# Side-chain replacements in a minibinder against a Bacteroidota acyl carrier protein

A serine flanked by aspartate and leucine marked the site on the target, an acyl carrier protein from Bacteroidota. In this family, the serine of that motif bears the phosphopantetheine arm that holds acyl chains.

Target sequence: MDTIITQTEQLRSFISEITFKEIDEITEDTLLFEEGVFDSLGFLSLISFISENFGIEVENDELNEENFQSIKSVISFISKKKNVLE

Starting binder sequence: SEEEEEAAARALEAAREAREVVGELYRLLRVGRRNREEALRRAERLLRGAKTSLAQVAVFLWRIFLARGDFERAREQVDKVLGLVEEIEAQ

In silico complex, binder last:
């Protein structure tokens, strides 16, 4: 059911909503830690969104720049976690 | 309701941990101005020990900006978390 395209669009929509940026400003290559994209509260919301909507738990050692620097990175992380759990 | 009371208790627990972590992160900004590698090592241990998402995110974002040498943004992340902690505690 959940494809990479659907998950990408869900995540883009969520990020657009919490950052108040237009969805066309949010691409899979957008760097989430650059000025104007995320702050601490937005990122906390993202972690909660991932847990609630994709059913995965982000471990402390997984909370790193490689996994979370961009939407593409987050989607790759989610896919890897779901494959292991399946 | 019981659900509201349980959610409030979890928020207060997160706020207690986050306040402890925020205090350490402010101190580590001072350490980092003299020895960035030491500050990052201490923050890594702090992240590994964090139990709540609020604390984990605070340390994570702080570490990213400190590693880039952006002390101002690192401090701003801690300021924002402290603000949320104070709001929770005011409940």
């Amino acid at each position: 059911m959940d494809t990479i395209i659907t998950q990408t669009e869900q995540l883009r929509s969520f990020i657009s909503e919490i950052t108040f940026k237009e969805i066309d400003e949010i691409t899979e290559d957008t760097l989430l830690f650059e000025e104007g994209v995320f702050d601490s509260l937005g990122f906390l919301s993202l972690i909660s969104f991932i847990s609630e909507n994709f059913g995965i738990e982000v471990e402390n050692d997984e909370l790193n720049e490689e996994n979370f620097q961009s939407i593409k990175s987050v989607i790759s992380f989610i896919s890897k976690k779901k494959n292991v759990l399946e | 309701s019981e659900e509201e009371e349980e959610a409030a208790a979890r928020a207060l627990e997160a706020a207690r941990e986050a306040r402890e972590v925020v205090g350490e992160l402010y101190r580590l900004l001072r350490v980092g101005r003299r020895n960035r590698e030491e500050a990052l090592r201490r923050a890594e241990r702090l992240l590994r020990g964090a139990k709540t998402s609020l604390a984990q995110v605070a340390v994570f974002l702080w570490r990213i900006f400190l590693a880039r040498g952006d002390f101002e943004r690192a401090r701003e992340q801690v300021d924002k978390v402290l603000g949320l902690v104070e709001e929770i505690e005011a409940q």

The 91-residue binder laid helix 3 across the target's Phe33, Ser40, Phe43 and Leu44. Helix 4 reached the target's Asp39, Ser40 and Leu41, while the end of helix 2 met its Asn60. All structures, and every gain, loss or tie described here, were computed rather than measured. Each mutant was compared with the parent sequence, meaning the best design up to that point.

## 1. S53T+L61K

S53T+L61K ranked worse than the parent sequence. In helix 3, Ser53 had only grazed the target, whereas Leu61 had rested against target Phe33, Ser40 and Phe43. The mutant could not be placed reliably. Burying a charge among aromatic rings may have been costly, though the two replacements were not separated.

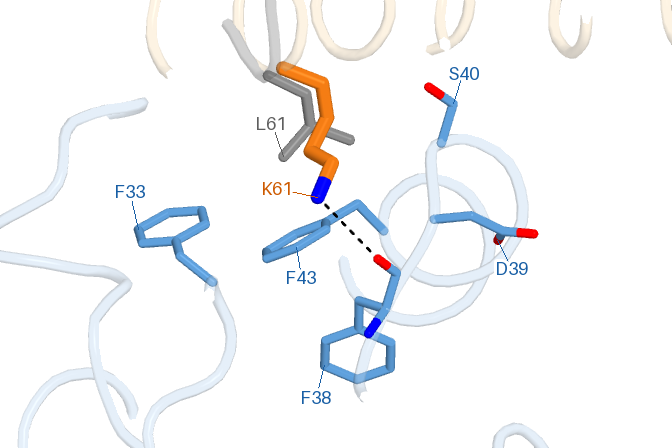
L61K is shown with the old side chain gray, the new one orange, and target residues including Phe33, Ser40 and Phe43 blue. Only one of the repeated predictions is pictured each time, with dashes for its possible hydrogen bonds; the discussion ignores those that don't recur across predictions.

## 2. K80I

K80I gave a predicted gain and was carried forward. Lys80, in helix 4, had formed a salt bridge with target Asp39. Isoleucine gave that up but touched Asp39, Ser40 and Leu41, and binder Gln77 gained contact with Asp39. Covering this stretch was apparently worth more than pairing with its charge.

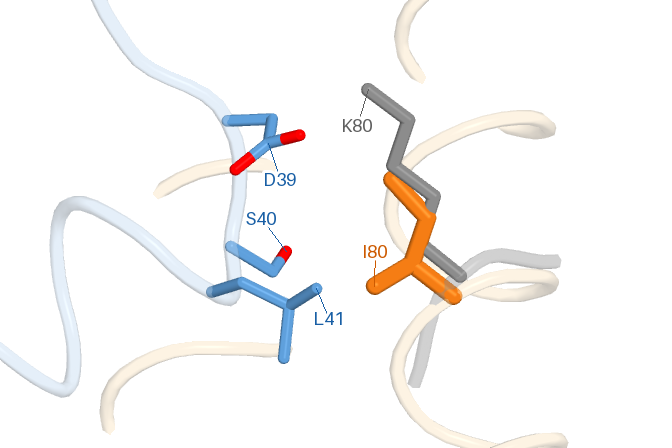
K80I is shown beside target Asp39, Ser40 and Leu41.

## 3. Q56Y

Predicted affinity fell sharply with Q56Y. Gln56, in helix 3, had leaned on target Asn60 and hydrogen-bonded to it. With tyrosine, no dependable binding arrangement emerged, perhaps because the rigid ring did not fit there.

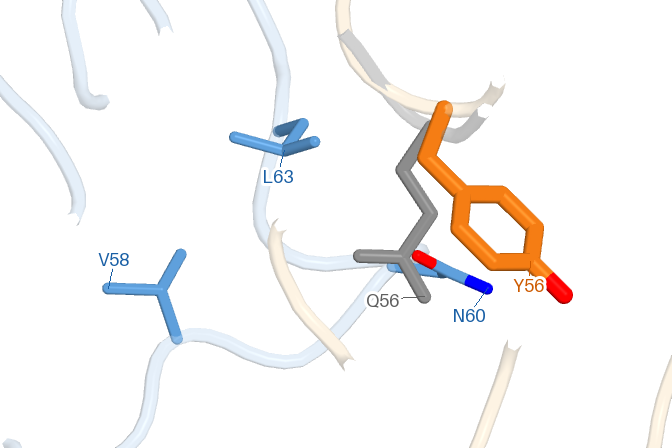
Q56Y appears with target Val58, Asn60 and Leu63.

## 4. V57L

V57L was predicted to impair binding severely. Val57 had sat in helix 3 against target Ser40, Phe43 and Leu44, and the mutant's placement was uncertain. Leucine is also hydrophobic but reaches farther, so it may have held the helix away from the target.

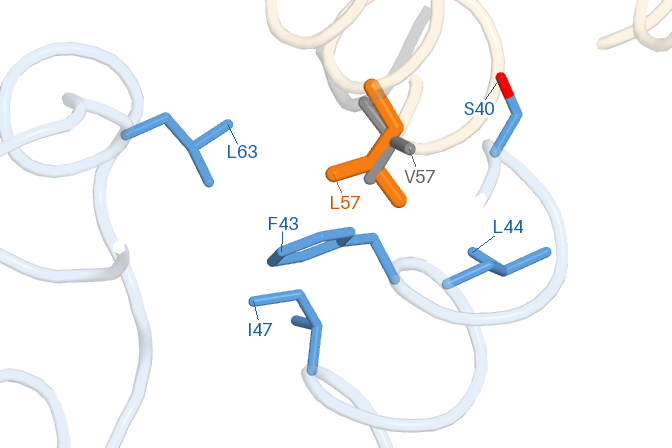
V57L is drawn near target Ser40, Phe43 and Leu44.

## 5. Q56L

Q56L brought a large predicted loss. Leucine has no polar group to take over the glutamine's hydrogen bond to target Asn60, and no trustworthy complex was obtained. A wholly nonpolar side chain may have been a poor neighbour for that amide.

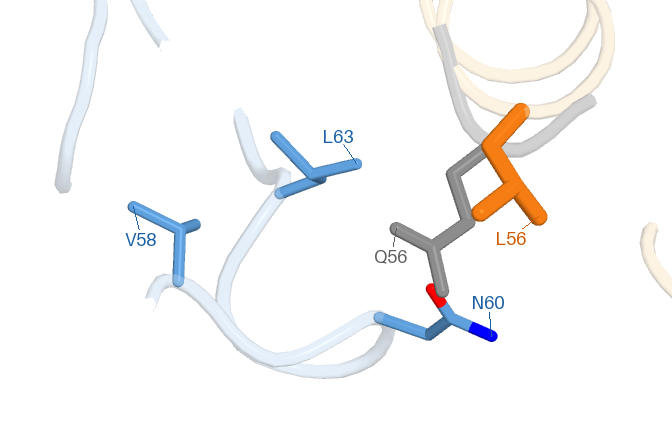
Q56L is shown with target Val58, Asn60 and Leu63.

## 6. Q56T

Q56T ranked about level with the parent sequence and was not kept. Threonine touched target Asn60 and Leu63 without the glutamine's hydrogen bond, and the backbones of binder Leu47 and Arg48 also lost their bonds to Asn60. Those bonds therefore seemed dispensable, at least with this small polar side chain in place.

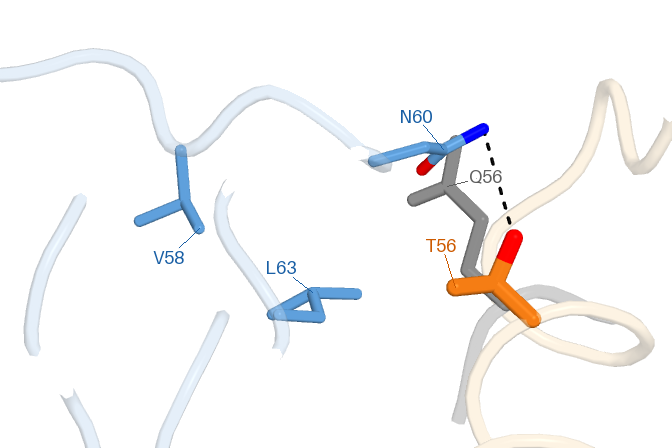
Q56T appears beside target Val58, Asn60 and Leu63.

## 7. L61M

Predicted affinity rose greatly with L61M, which joined the parent sequence. Methionine met the same target residues as leucine, namely Phe33, Asp39, Ser40 and Phe43, while binder Leu47 gained contact with target Leu63. These contacts hardly explained so large a change. The flexible, unbranched chain and its polarizable sulfur may have fitted the aromatic rings more closely.

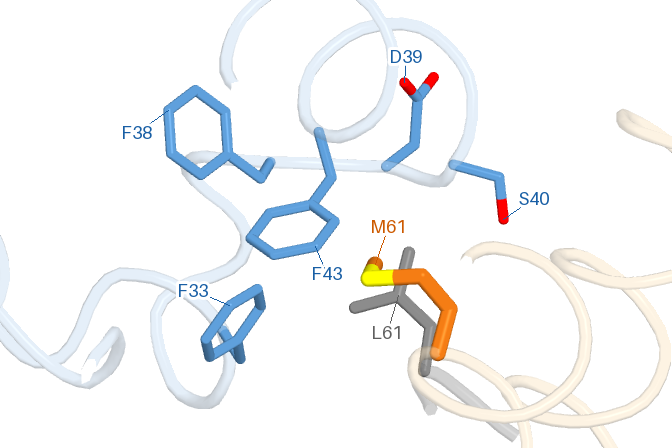
L61M is drawn among target Phe33, Phe38, Asp39, Ser40 and Phe43.

## 8. V57A+A58L

V57A+A58L was expected to be a stronger binder and became the parent sequence. Ala57 kept only target Leu44 of the valine's three partners, and Leu58 brushed target Ser40, where alanine had made no lasting contact.

Binder Leu54 now reached target Leu44, and binder Arg68 hydrogen-bonded to the backbone of target Phe33. In helix 4, Ile80 lay against target Leu41 but left Ser40, Gln77 lost its backbone bond to Ser40, and Leu84 left Leu41. A smaller residue at 57 may have let helix 3 settle differently, but neither replacement could be credited alone.

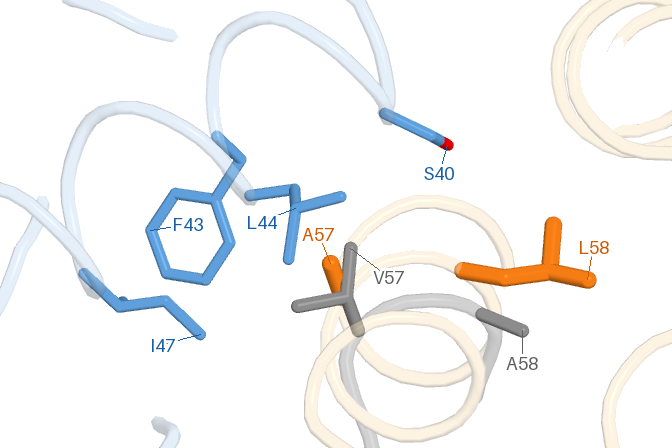
V57A+A58L is shown with target Ser40, Phe43, Leu44 and Ile47.

## 9. L47F+I80K

L47F+I80K ranked far worse. In helix 2, Phe47 kept the leucine's contacts and also pressed on target Asn60, which lost its hydrogen bonds to binder Arg48, Ala50 and Gln56. Lys80 regained the salt bridge to target Asp39 but gave up Leu41. Undoing K80I probably contributed, and the ring may have added crowding.

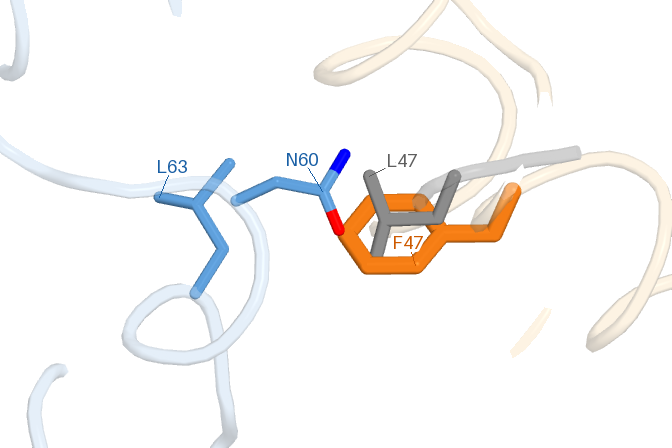
L47F appears next to target Asn60 and Leu63.

## 10. E76R

E76R left predicted affinity essentially unchanged and was not adopted. Glu76, in helix 4, had no persistent partner. Arginine formed a salt bridge with target Glu35, as did binder Arg73, which also bonded to the target backbone at Phe33 and Glu34. Such polar pairs may only have repaid the cost of shedding water.

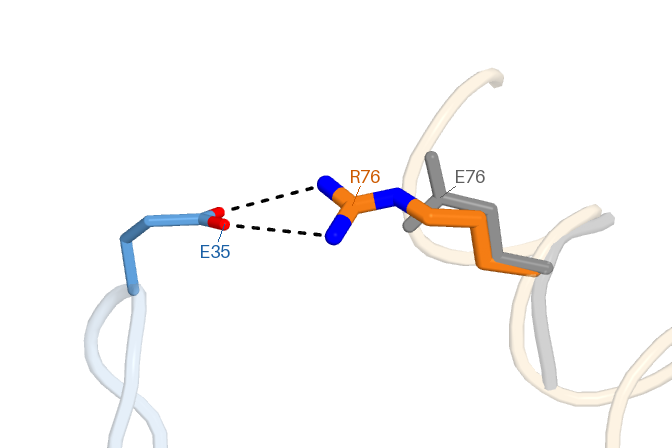
E76R is shown with target Glu35.

## 11. F60Y

A large predicted loss followed F60Y, in helix 3. Both rings lay against target Phe33, Phe43, Leu63 and Asn64, but the mutant lacked the salt bridge between binder Arg68 and target Glu65. The largely hydrophobic pocket may have had no room for an added hydroxyl.

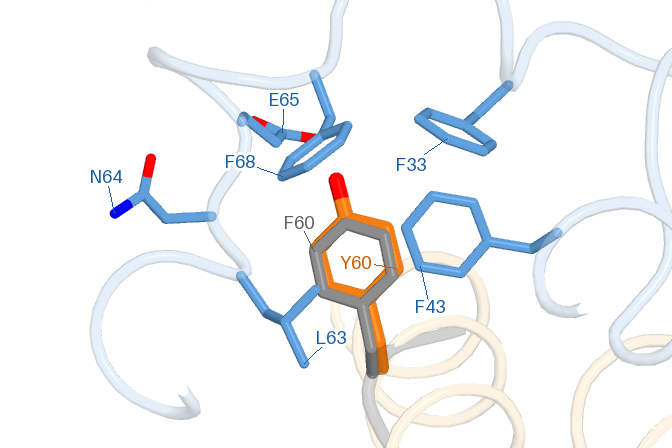
F60Y is drawn among target Phe33, Phe43, Leu63, Asn64 and Glu65.

## 12. M61L+R68K

M61L+R68K was expected to be a weaker binder. Leucine missed target Phe38, which Met61 reached in this parent sequence. Further along helix 3, Lys68 preserved the salt bridges to target Glu34 and Glu65 but lost the arginine's packing and hydrogen bond with Phe33. Reversing L61M could have sufficed, so the lysine's share remained unclear.

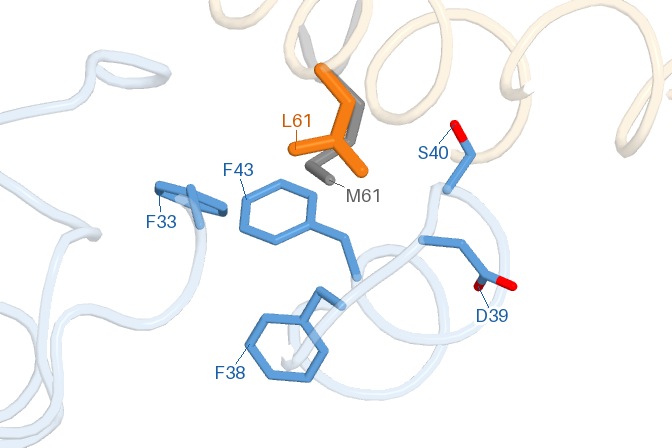
M61L appears with target Phe33, Phe38 and Phe43.

## 13. E44R

E44R made no appreciable difference to the ranking, and the parent sequence stood. Neither side chain at this helix 2 position held a contact with the target, which probably explained why the charge reversal was tolerated.

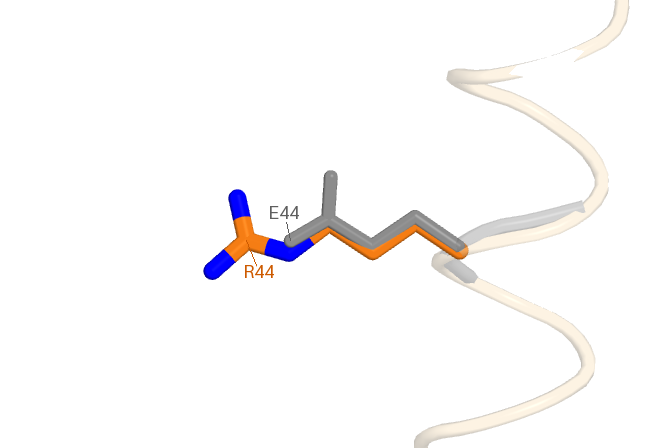
E44R is shown with no target residue near enough to draw.

## 14. Q56F

Q56F was predicted to impair binding greatly. Phenylalanine kept contact with target Leu63 but not Asn60. Binder Leu47 and Ala50 lost their backbone bonds to Asn60, and Leu47 also came away from Leu63. As with tyrosine, a ring seemed too bulky for this corner.

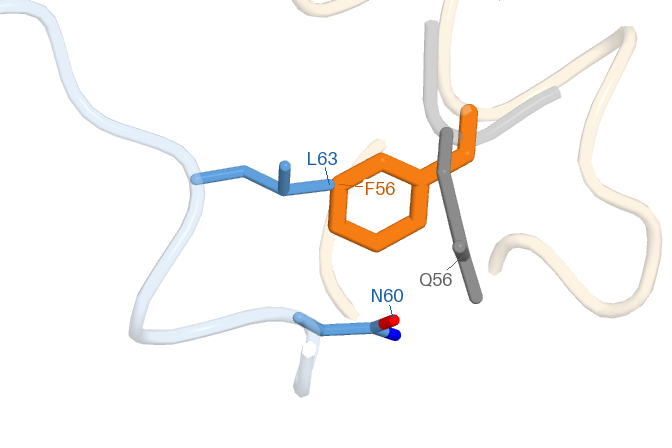
Q56F is drawn beside target Asn60 and Leu63.

## 15. L58R+M61Q

Predicted affinity fell steeply with L58R+M61Q. Leu58 had only skimmed target Ser40, whereas Met61 had nestled against target Phe33, Phe38 and Phe43. The mutant found no reliable position on the target. Glutamine is about as long as methionine, so its polarity was a plausible cause, although the arginine could also have interfered.

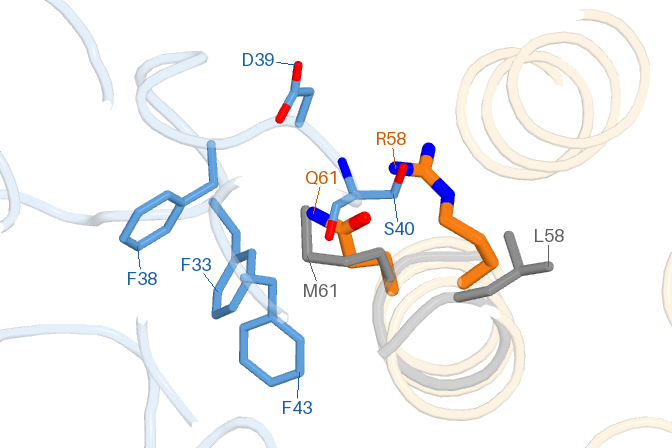
L58R+M61Q is shown with target Phe33, Phe38, Ser40 and Phe43.

## 16. L47D+I64V

L47D+I64V ranked worse. Asp47 kept its backbone bond to target Asn60 and added one from its side chain, but lost target Leu63. Binder Arg48, Ala50 and Gln56 stopped hydrogen-bonding to Asn60. In helix 3, Val64 touched target Phe33 and Glu65 as isoleucine had, while binder Leu84 regained target Leu41. Aspartate may have competed for Asn60, though a cost from the shorter valine was not excluded.

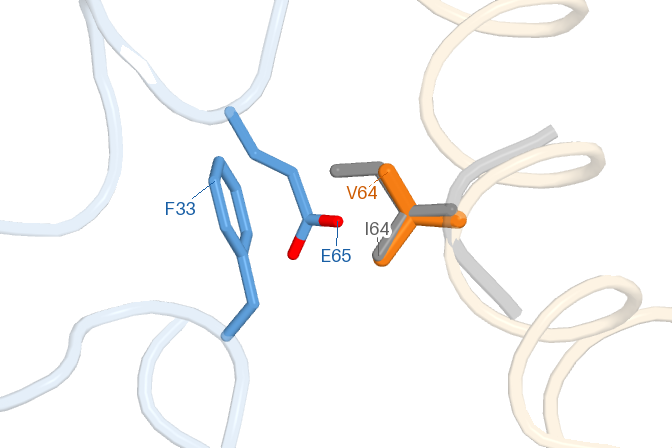
I64V appears with target Phe33 and Glu65.

## 17. L47R+Q56N

L47R+Q56N produced a large predicted loss. Arg47 bonded to the backbone of target Asn60 but lacked the leucine's own backbone bond and its contact with target Leu63. The shorter Asn56 touched Asn60 without a hydrogen bond and also missed Leu63. Binder Arg48 lost its bond to Asn60, and binder Ile64 left target Glu65. Uncovering Leu63 may have mattered, but neither replacement was tested alone.

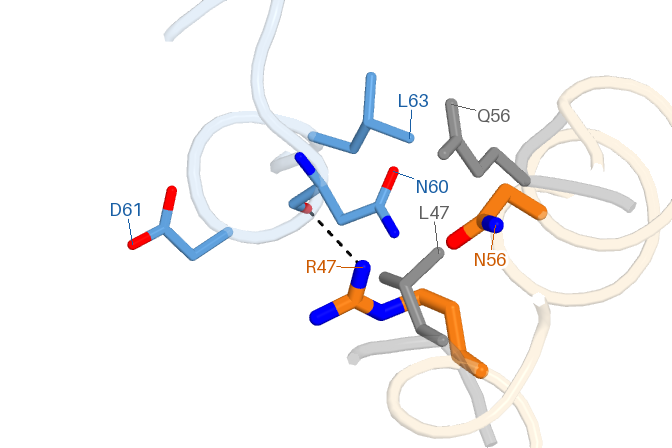
L47R+Q56N is drawn near target Asn60, Asp61 and Leu63.

## 18. F60W

F60W was expected to be a much weaker binder. Tryptophan retained the phenylalanine's partners and added target Glu65. Elsewhere, binder Leu47 and Ile64 parted from target Leu63 and Glu65 respectively, and binder Gln56 lost its bond to target Asn60. The larger ring probably wedged the surfaces apart.

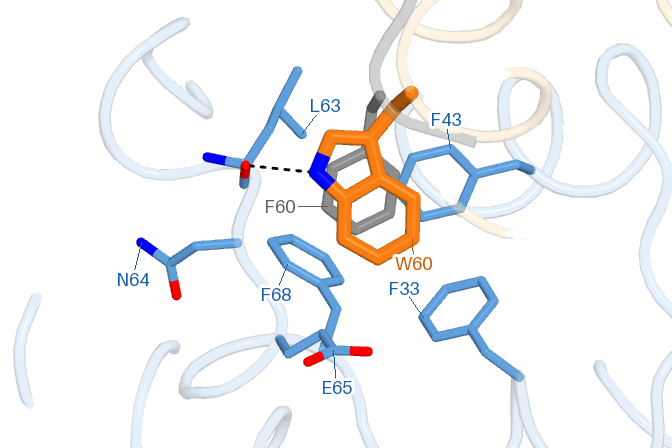
F60W is shown among target Phe33, Phe43, Leu63, Asn64 and Glu65.

## 19. R63M

R63M ranked about the same as the parent sequence and was not retained. Although this position lay in helix 3, neither arginine nor methionine consistently engaged the target, so its charge seemed to matter little.

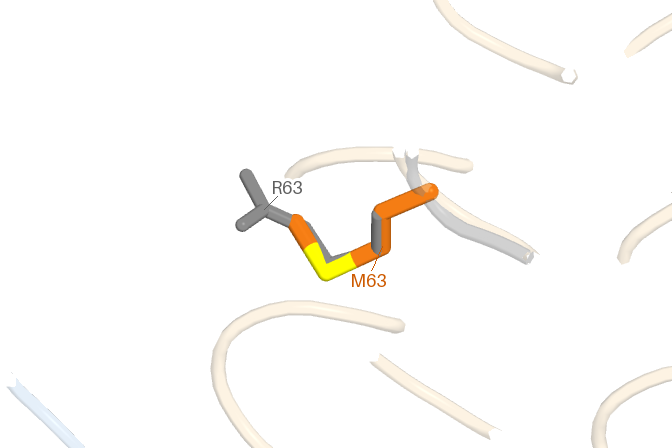
R63M appears with no target residue close enough to draw.

## What the predictions favored

The best design carried V57A+A58L+L61M+K80I and ranked far better than the start, with a confidently predicted interface.

Final binder sequence: SEEEEEAAARALEAAREAREVVGELYRLLRVGRRNREEALRRAERLLRGAKTSLAQALVFMWRIFLARGDFERAREQVDIVLGLVEEIEAQ

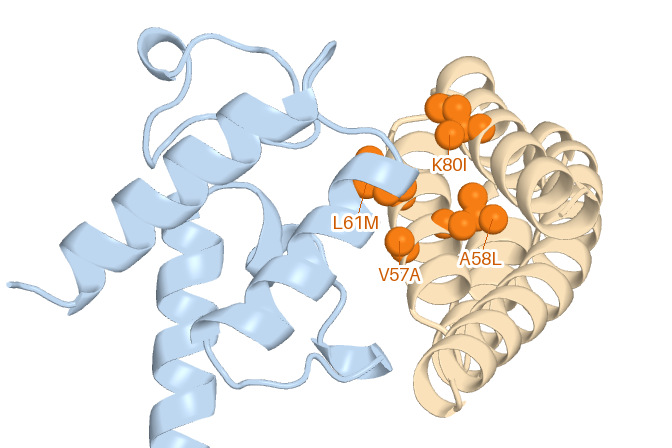
The final complex is shown with the target pale blue, the binder pale orange, and side chains that differ from the start as orange spheres.

The predictions favored a closely fitted hydrophobic centre on binder helix 3: methionine at 61 against the target's Phe33, Phe38 and Phe43, phenylalanine at 60, and alanine at 57 paired with leucine at 58. At binder position 80, they preferred isoleucine over target Asp39 and Leu41 to a salt-bridging lysine.

Around that centre, the best design held target Asn60 with Gln56 and the backbones of Leu47, Arg48 and Ala50, although threonine was tolerated at 56. It also kept Gln77 bonded to target Ser40, Ile64 against target Phe33, and Arg68 paired with target Glu34 and Glu65, though these three binder residues were never changed singly.

The predictions argued against larger rings at binder position 60, leucine at 57, and aromatic residues or leucine at 56. Less certainly, since the evidence came from double mutants, they disfavored polar residues at 61 and charged or aromatic ones at 47. Changing the charge at 44, 63 or 76 offered no predicted gain.